Mutating a nanobody against an Mth938-like protein

The surface covered by this nanobody lies on an Mth938-like domain-containing protein from Chromatiaceae. It spans one face of a helix, the neighbouring strands and nearby loops, and it mixes charged side chains with hydrophobic ones. All structures and binding effects described here were predicted by a model, and none is an experimental result.

Target sequence: MKFSEILDPKALRIEAYDADHFRISGQVFAHAVLLLPPAEVQPWRSGPASTITGADLEPLFNARPQVILIGTGANHCMPPPSLMAAATERGIGIEWMRTGAACRTYNLLASEGRRVATGLLLEHD

Starting nanobody sequence: QVQLVESGGGLVQPGGSLRLSCAASGFISALRGMAWFRQAPGKEREGVSWLRLSTGATTYVDSVKDRFTISRHNANNTVYLQMNMLKPEDTAIYYCAASESSVGRFNKEIYDYWGQGTQVTVSS

A model of the two together, with the target as the first chain:
């Protein structure tokens, strides 16, 4: 999957993804990733979206973004109410969607200069 | 796994009205935004109207503002586009689109699901 050019060249850009990899700002990652503002990419976690915990979200909360995107892999996953509440308590928007949708949404928000953080599972997870 | 089926297109005279329907089925609980796009012959597909499913907030392209109304009936998972005061320049194939994202409005890239389109023709 390839995406349109991002208008803000200083932001991270998700250039492509498939079942096994992300290409982000010229680098290839073969695992789930965190994209943290302003331009940091880290390894995230293993396992399916149904096993995401509060600890998994801590790096995202600590980045103090306006919005968090959770990319749940190839299948939609219902967000746990406790994790939604944790974001609400911090005044941080959080949205759960399949990884492809999260990648497209991340690129759009980042290109608009929004302070966005995302955790992305690979589609095979 | 969302399917969108448009209906309600047809031939109408200038000044007339049509109501388009978009019936959504499948895993619709993941949807956050729905929109109507249109594509006139020889032109790029452009956004017409957008609806945020969580709040009911709407947006319209300037050329249809005050003439078109997007709405939703939750009981049957259907989104409508009421088109009044139709003009020949409204002639196009109209597409329903849906996204798991609550942003992006008229950015085509964020829409995961598209209907097959329904033809609207406005001519005397």
């Amino acid at each position: 999957m390839k995406f349109s050019e991002i208008l803000d060249p200083k932001a991270l850009r998700i250039e492509a993804y498939d079942a096994d990899h992300f290409r982000i700002s010229g680098q290839v990652f073969a695992h789930a990733v965190l994209l943290l503002p302003p331009a940091e990419v880290q390894p995230w976690r293993s396992g399916p979206a149904s096993t995401i915990t509060g600890a998994d979200l801590e790096p995202l909360f600590n980045a103090r973004p306006q919005v968090i995107l959770i990319g749940t892999g190839a299948n939609h996953c219902m967000p746990p109410p406790s994790l939604m509440a944790a974001a609400t308590e911090r005044g941080i928007g959080i949205e759960w969607m399949r990884t492809g949708a999260a990648c497209r949404t991340y690129n759009l928000l980042a290109s608009e200069g929004r302070r966005v953080a995302t955790g992305l599972l690979l589609e095979h997870d | 796994q969302v399917q969108l089926v448009e209906s309600g297109g047809g031939l109408v005279q200038p000044g007339g009205s049509l109501r388009l329907s978009c019936a959504a089925s499948g895993f619709i609980s993941a949807l956050r935004g729905m929109a109507w796009f249109r594509q006139a012959p020889g032109k790029e597909r452009e956004g017409v109207s957008w609806l945020r499913l969580s709040t009911g907030a709407t947006t319209y392209v300037d050329s249809v503002k005050d003439r078109f109304t997007i709405s939703r009936h939750n009981a049957n998972n259907t989104v409508y586009l009421q088109m009044n005061m139709l003009k020949p320049e409204d002639t196009a194939i109209y597409y329903c689109a849906a996204s798991e994202s609550s942003v992006g409005r008229f950015n085509k890239e964020i829409y995961d699901y598209w209907g097959q389109g329904t033809q609207v023709t406005v001519s005397s």

Residues are numbered sequentially along each chain, without an antibody numbering scheme. At the start, the nanobody's CDR1 loop rested against target H76, while CDR3 reached target E95 on a strand, R98 in a loop, and R104, T105 and L109 on the helix. Each mutant was made from the best design so far and compared with it.

The first mutant was S102D+E109K+I110R, all in CDR3. S102 had hydrogen-bonded to target E95, E109 had made a backbone hydrogen bond with target R104, and I110 had leaned on that same arginine. Predicted affinity decreased sharply, and the model could not place the nanobody with confidence. Repulsion is a plausible cause, since the mutations put an acid beside a glutamate and two bases beside an arginine.

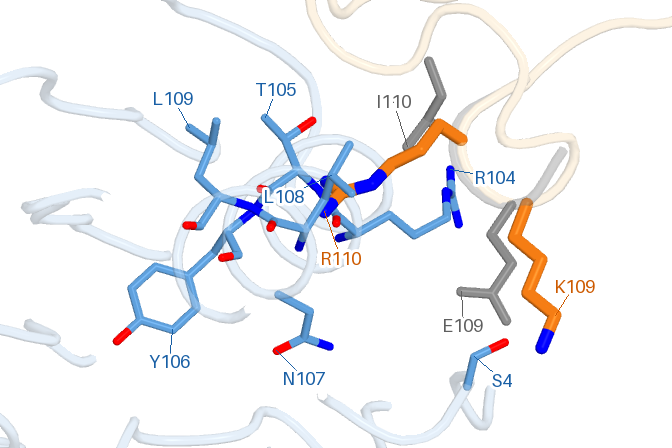
I110R and E109K are laid onto the earlier pose near target R104, T105 and L108, with old side chains in gray, new ones in orange and target residues in blue. In every panel, a dashed line is a polar contact in that particular model; the discussion ignores those that don't recur across predictions.

In F27W+S101D, the residues replaced were a CDR1 phenylalanine lying against target H76 and a CDR3 serine hydrogen-bonded to target T105. The calculation strongly disfavored the pair and gave no reliable binding geometry. Tryptophan may have been too bulky, or the aspartate too close to target E95, but the two effects could not be separated.

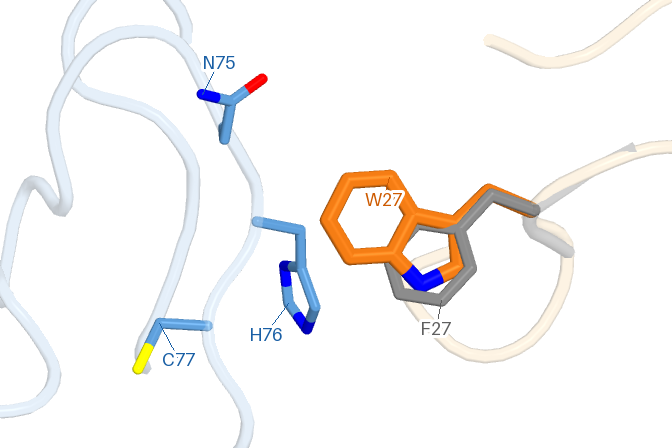
F27W is overlaid on the earlier pose beside target N75, H76 and C77.

Next came E100L+S102K. E100 had held target R98 through a salt bridge, side-chain packing and a hydrogen bond to its backbone, while S102 had bonded to target E95. By the model, this mutant was far less likely to bind. No dependable pose emerged. Leucine can reproduce neither polar interaction of E100, and any attraction between the new lysine and target E95 apparently fell short of compensating.

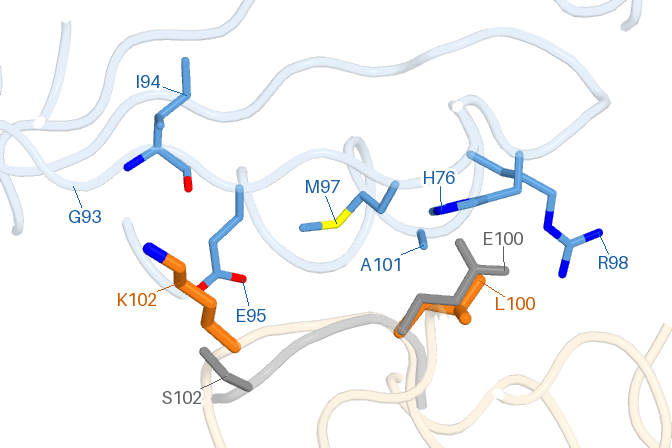
E100L and S102K are superimposed on the earlier pose near target E95, M97 and R98.

A30M+Y113F changed a CDR1 alanine that touched target H76 and a CDR3 tyrosine that hydrogen-bonded to target R98. It was predicted to improve binding and became the best design so far. M30 reached both H76 and R98 of the target, whereas F113 only grazed R98. Nearby, nanobody S101 settled against target M97, and nanobody S102 added a backbone hydrogen bond with target E95. The longer methionine may have filled space that alanine left empty, although neither mutation was tested alone.

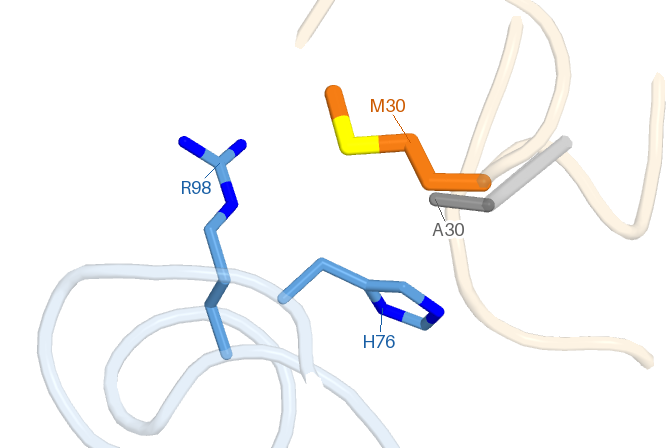
A30M is shown with target H76 and R98.

On that background, S101L+S102Y enlarged the two serines that lay against target M97 and E95, respectively. Predicted affinity decreased. The nanobody shifted, with L101 meeting target A101 and R104, and Y102 meeting target E95 and T105. Nanobody R32 and R52 gained salt bridges to target E95, but nanobody E100 lost its packing against target M97 and R98 and its bond to the R98 backbone. The larger side chains probably pushed CDR3 out of its seat.

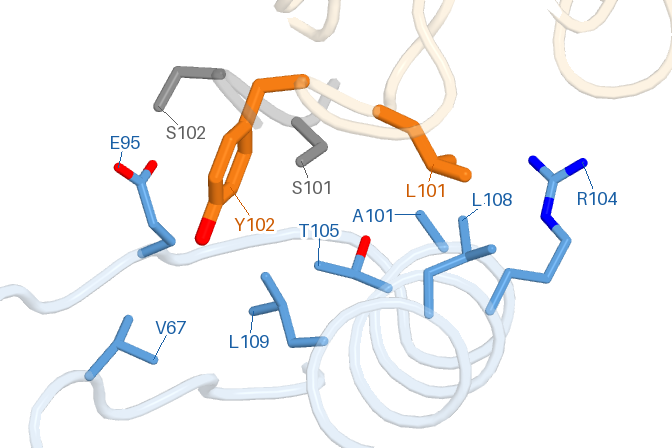
S102Y and S101L appear among target E95, A101, R104 and T105.

The mutant R32K+E100T+S101T altered a CDR1 arginine that only brushed target H76, the glutamate that gripped target R98 and touched M97 and A101, and the serine beside target M97. It was predicted to impair binding severely, and its placement was uncertain. Threonine is short and uncharged, so loss of the E100 salt bridge is a likely contributor.

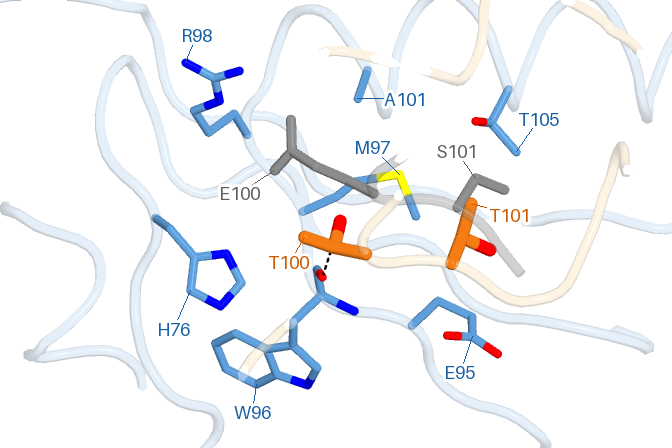
E100T and S101T are drawn with target M97, R98, A101 and T105.

M30Q+E100L replaced the methionine spanning target H76 and R98, together with the glutamate paired with R98. The calculation heavily disfavored it, again without a trustworthy pose. Every mutant lacking E100 had now behaved this way, which suggests that the glutamate anchors the interface, though each carried other mutations too.

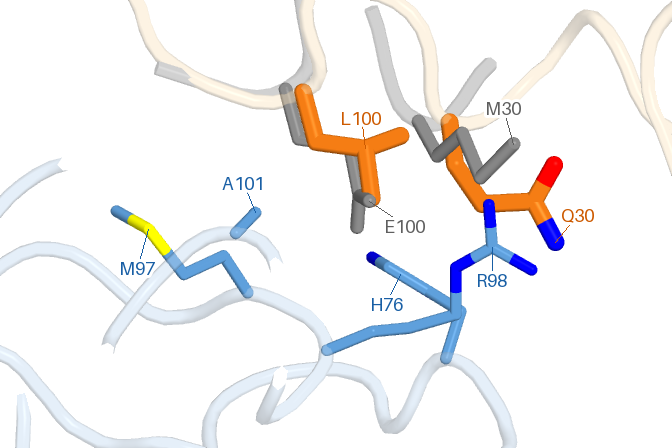
E100L and M30Q are seen near target H76, M97 and R98.

In V103Y+K108L, the nanobody's valine had touched only target L109, and its lysine had no lasting contact with the target. The pair was predicted to boost binding greatly, and both mutations were carried forward. Y103 stretched across target V67, E95, T105 and L109, while the nanobody's new L108 still had no steady partner. Nanobody R32 also came to lie against target E95 and hydrogen-bond to the backbone of target W96. The contacts point to the tyrosine, whose broad ring could cover the surface between strands and helix, but a contribution from K108L cannot be excluded.

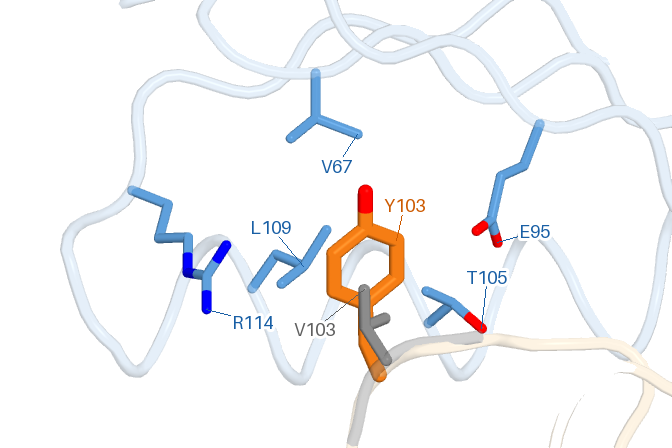
V103Y is shown among target V67, E95, T105, L109 and R114.

S102G+Y103L exchanged the serine bonded to target E95 and the tyrosine spanning the strands and helix. Predicted affinity decreased steeply. G102 made only glancing contact with target E95, and L103 kept target E95 and T105 but lost V67 and L109. Nanobody R32 let go of target E95 and W96, although nanobody R52 gained a salt bridge to E95. That new ion pair seemingly could not make up for the lost hydrogen bonds and packing.

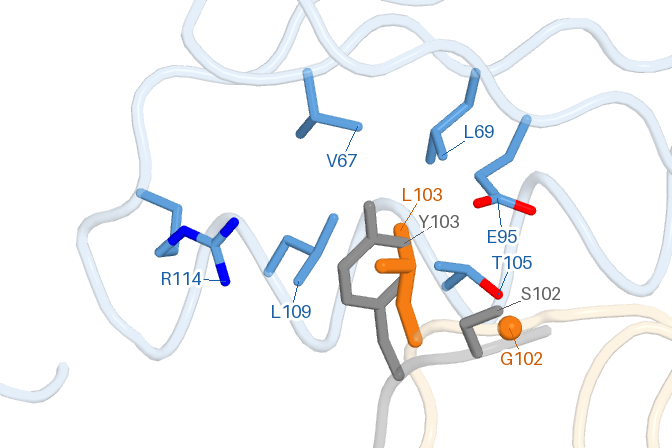
Y103L and S102G appear with target V67, E95, T105 and L109.

With R32K+G104E, the mutations fell on the arginine contacting target E95 and W96 and on a CDR3 glycine that skimmed target L108. The model rated this mutant much less likely to bind. K32 preserved the arginine's contacts. E104 lay against target L108 but approached the negative charge of target E112, and nanobody S101 and Y103 both lost touch with target T105. Repulsion between the glutamates may have disturbed the loop.

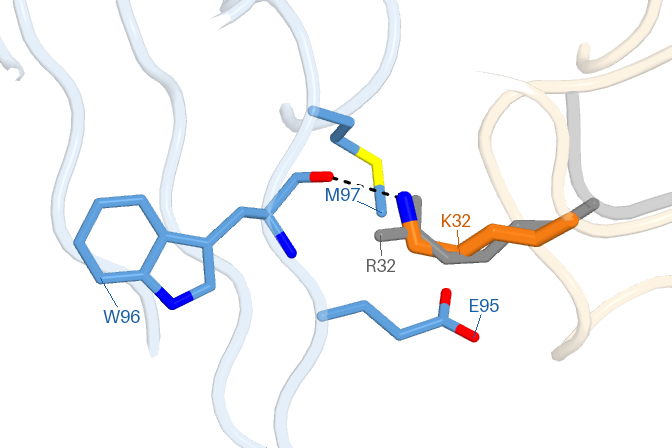
R32K is drawn beside target E95, W96 and M97.

T55D+R105P+N107A involved two nanobody residues without stable target contacts, T55 in CDR2 and R105 in CDR3, plus an asparagine resting on target L108. It was favored by the calculation and became the best design so far. D55 and P105 made no steady contacts either, and A107 stayed against target L108. Nanobody D112 gained a salt bridge to target R98, while nanobody E100 lost contact with target A101. Proline might have stiffened CDR3 in a useful shape, but contacts at the mutated positions do not explain the gain.

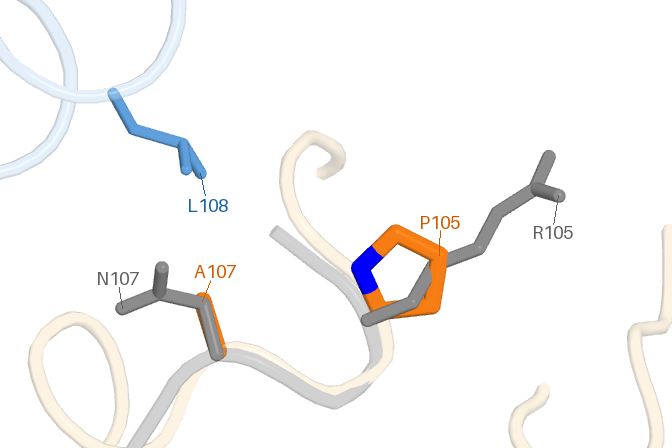
N107A and R105P are shown with target L108.

The mutant G104H+D112Q replaced the glycine near target L108 and the aspartate that now bridged target R98 and R104. It was predicted to diminish binding substantially. H104 packed against target L108 and E112 and hydrogen-bonded to the latter, but Q112 scarcely reached target A101 and R104, and nanobody F27 left target H76. The lost salt bridges probably outweighed the histidine's new contacts. Both mutants that replaced G104 fared badly, so the loop may also need glycine's backbone freedom.

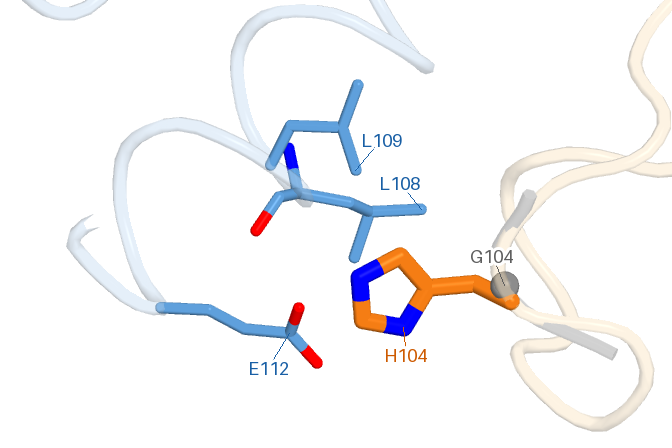
G104H is seen next to target L108, L109 and E112.

M30I+Y103L changed the methionine lying on target H76 and the tyrosine covering target V67, E95, T105 and L109. Predicted affinity decreased. I30 still touched H76, and L103 retained all of the tyrosine's partners except V67, while nanobody D112 lost its salt bridge to target R98. Leucine had now missed target V67 in both mutants that carried it, suggesting that it is too short for this patch.

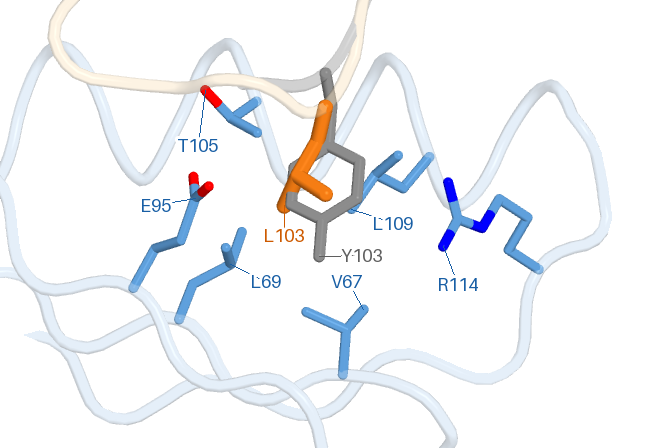
Y103L is drawn among target V67, E95, T105 and L109.

In R32Y+E109I+F113A, the arginine had contacted target E95 and W96, the glutamate had made a backbone hydrogen bond with target R104, and the phenylalanine had lightly touched target R98. The calculation strongly disfavored the combination. I109 kept the backbone bond and added packing against R104, but Y32 hardly met W96 and A113 had no persistent contact. The salt bridge from nanobody D112 to target R98 also disappeared. Losing the arginine's hold on the strand, the aromatic ring near R98, or both could account for the result.

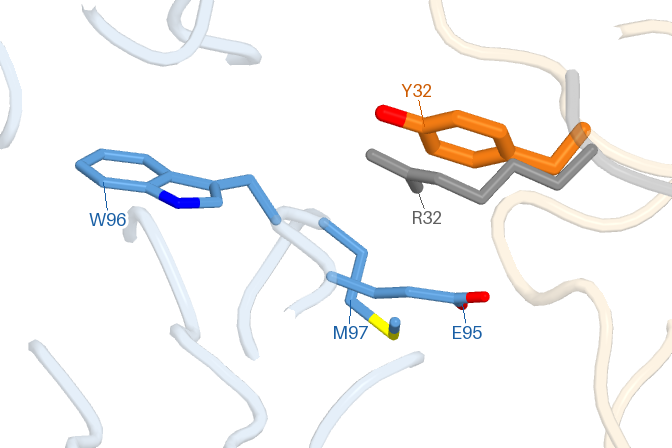
R32Y appears beside target E95, W96 and M97.

M30A+Y103V+F113Y restored three starting residues, where M30 had touched target H76, Y103 had covered the patch from target V67 to L109, and F113 had grazed target R98. It was predicted to impair binding markedly. A30 still met H76 and Y113 regained its hydrogen bond to R98, but V103 reached only L109. Nanobody R32 lost target E95 and W96, and nanobody E100 lost target M97. This largely mirrored the earlier gain and supports the inference that Y103 helps seat the surrounding interface.

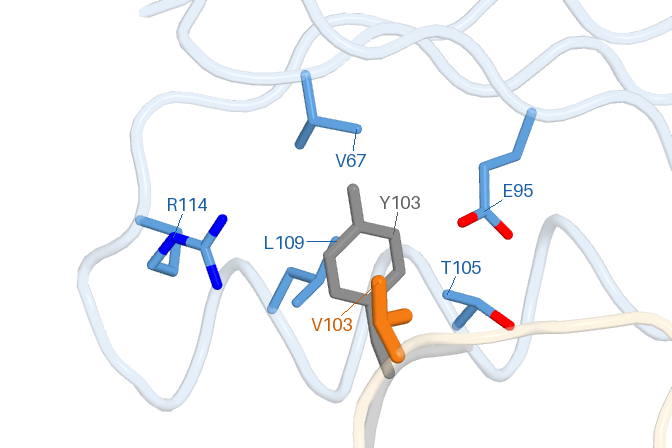
Y103V is shown with target V67, E95, T105 and L109.

The best design overall was therefore A30M+T55D+V103Y+R105P+N107A+K108L+Y113F. Its predicted affinity was far greater than that of the starting nanobody, and its interface was modelled with confidence.

Final nanobody sequence: QVQLVESGGGLVQPGGSLRLSCAASGFISMLRGMAWFRQAPGKEREGVSWLRLSDGATTYVDSVKDRFTISRHNANNTVYLQMNMLKPEDTAIYYCAASESSYGPFALEIYDFWGQGTQVTVSS

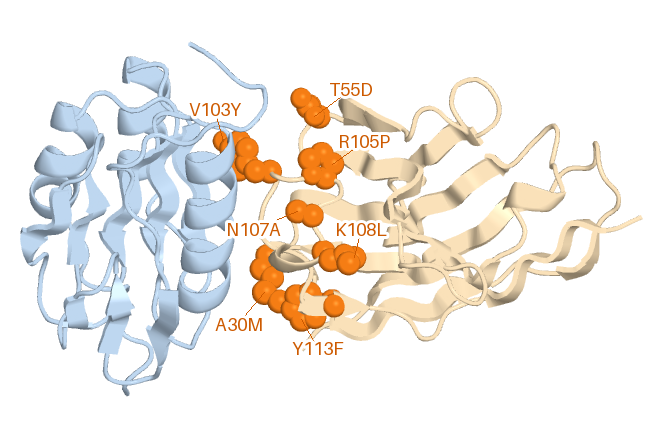
The whole final complex is shown with the target in pale blue, the nanobody in pale orange and the side chains that differ from the start as orange spheres.

For this target, the predictions favor a binder that meets the arginines with acids and covers the patch between strands and helix with an aromatic ring. In CDR3, that means E100 against target R98, D112 between target R98 and R104, and Y103 across target V67, E95, T105 and L109. Small serines suit nanobody positions 101 and 102, the first fitting against target M97 and T105 and the second hydrogen-bonding to target E95. Nanobody A107 rests on target L108, and nanobody E109 contributes through its backbone. In CDR1, the favored arrangement places F27 and M30 against target H76, and a long basic side chain at position 32 against target E95 and the W96 backbone.

Because the mutations came in groups, lessons about single positions remain inferences. With that caution, the predictions argue against removing the acids at nanobody positions 100 and 112, shrinking Y103, crowding positions 101 and 102, replacing G104, or bringing like charges up to target E95, R104 or E112.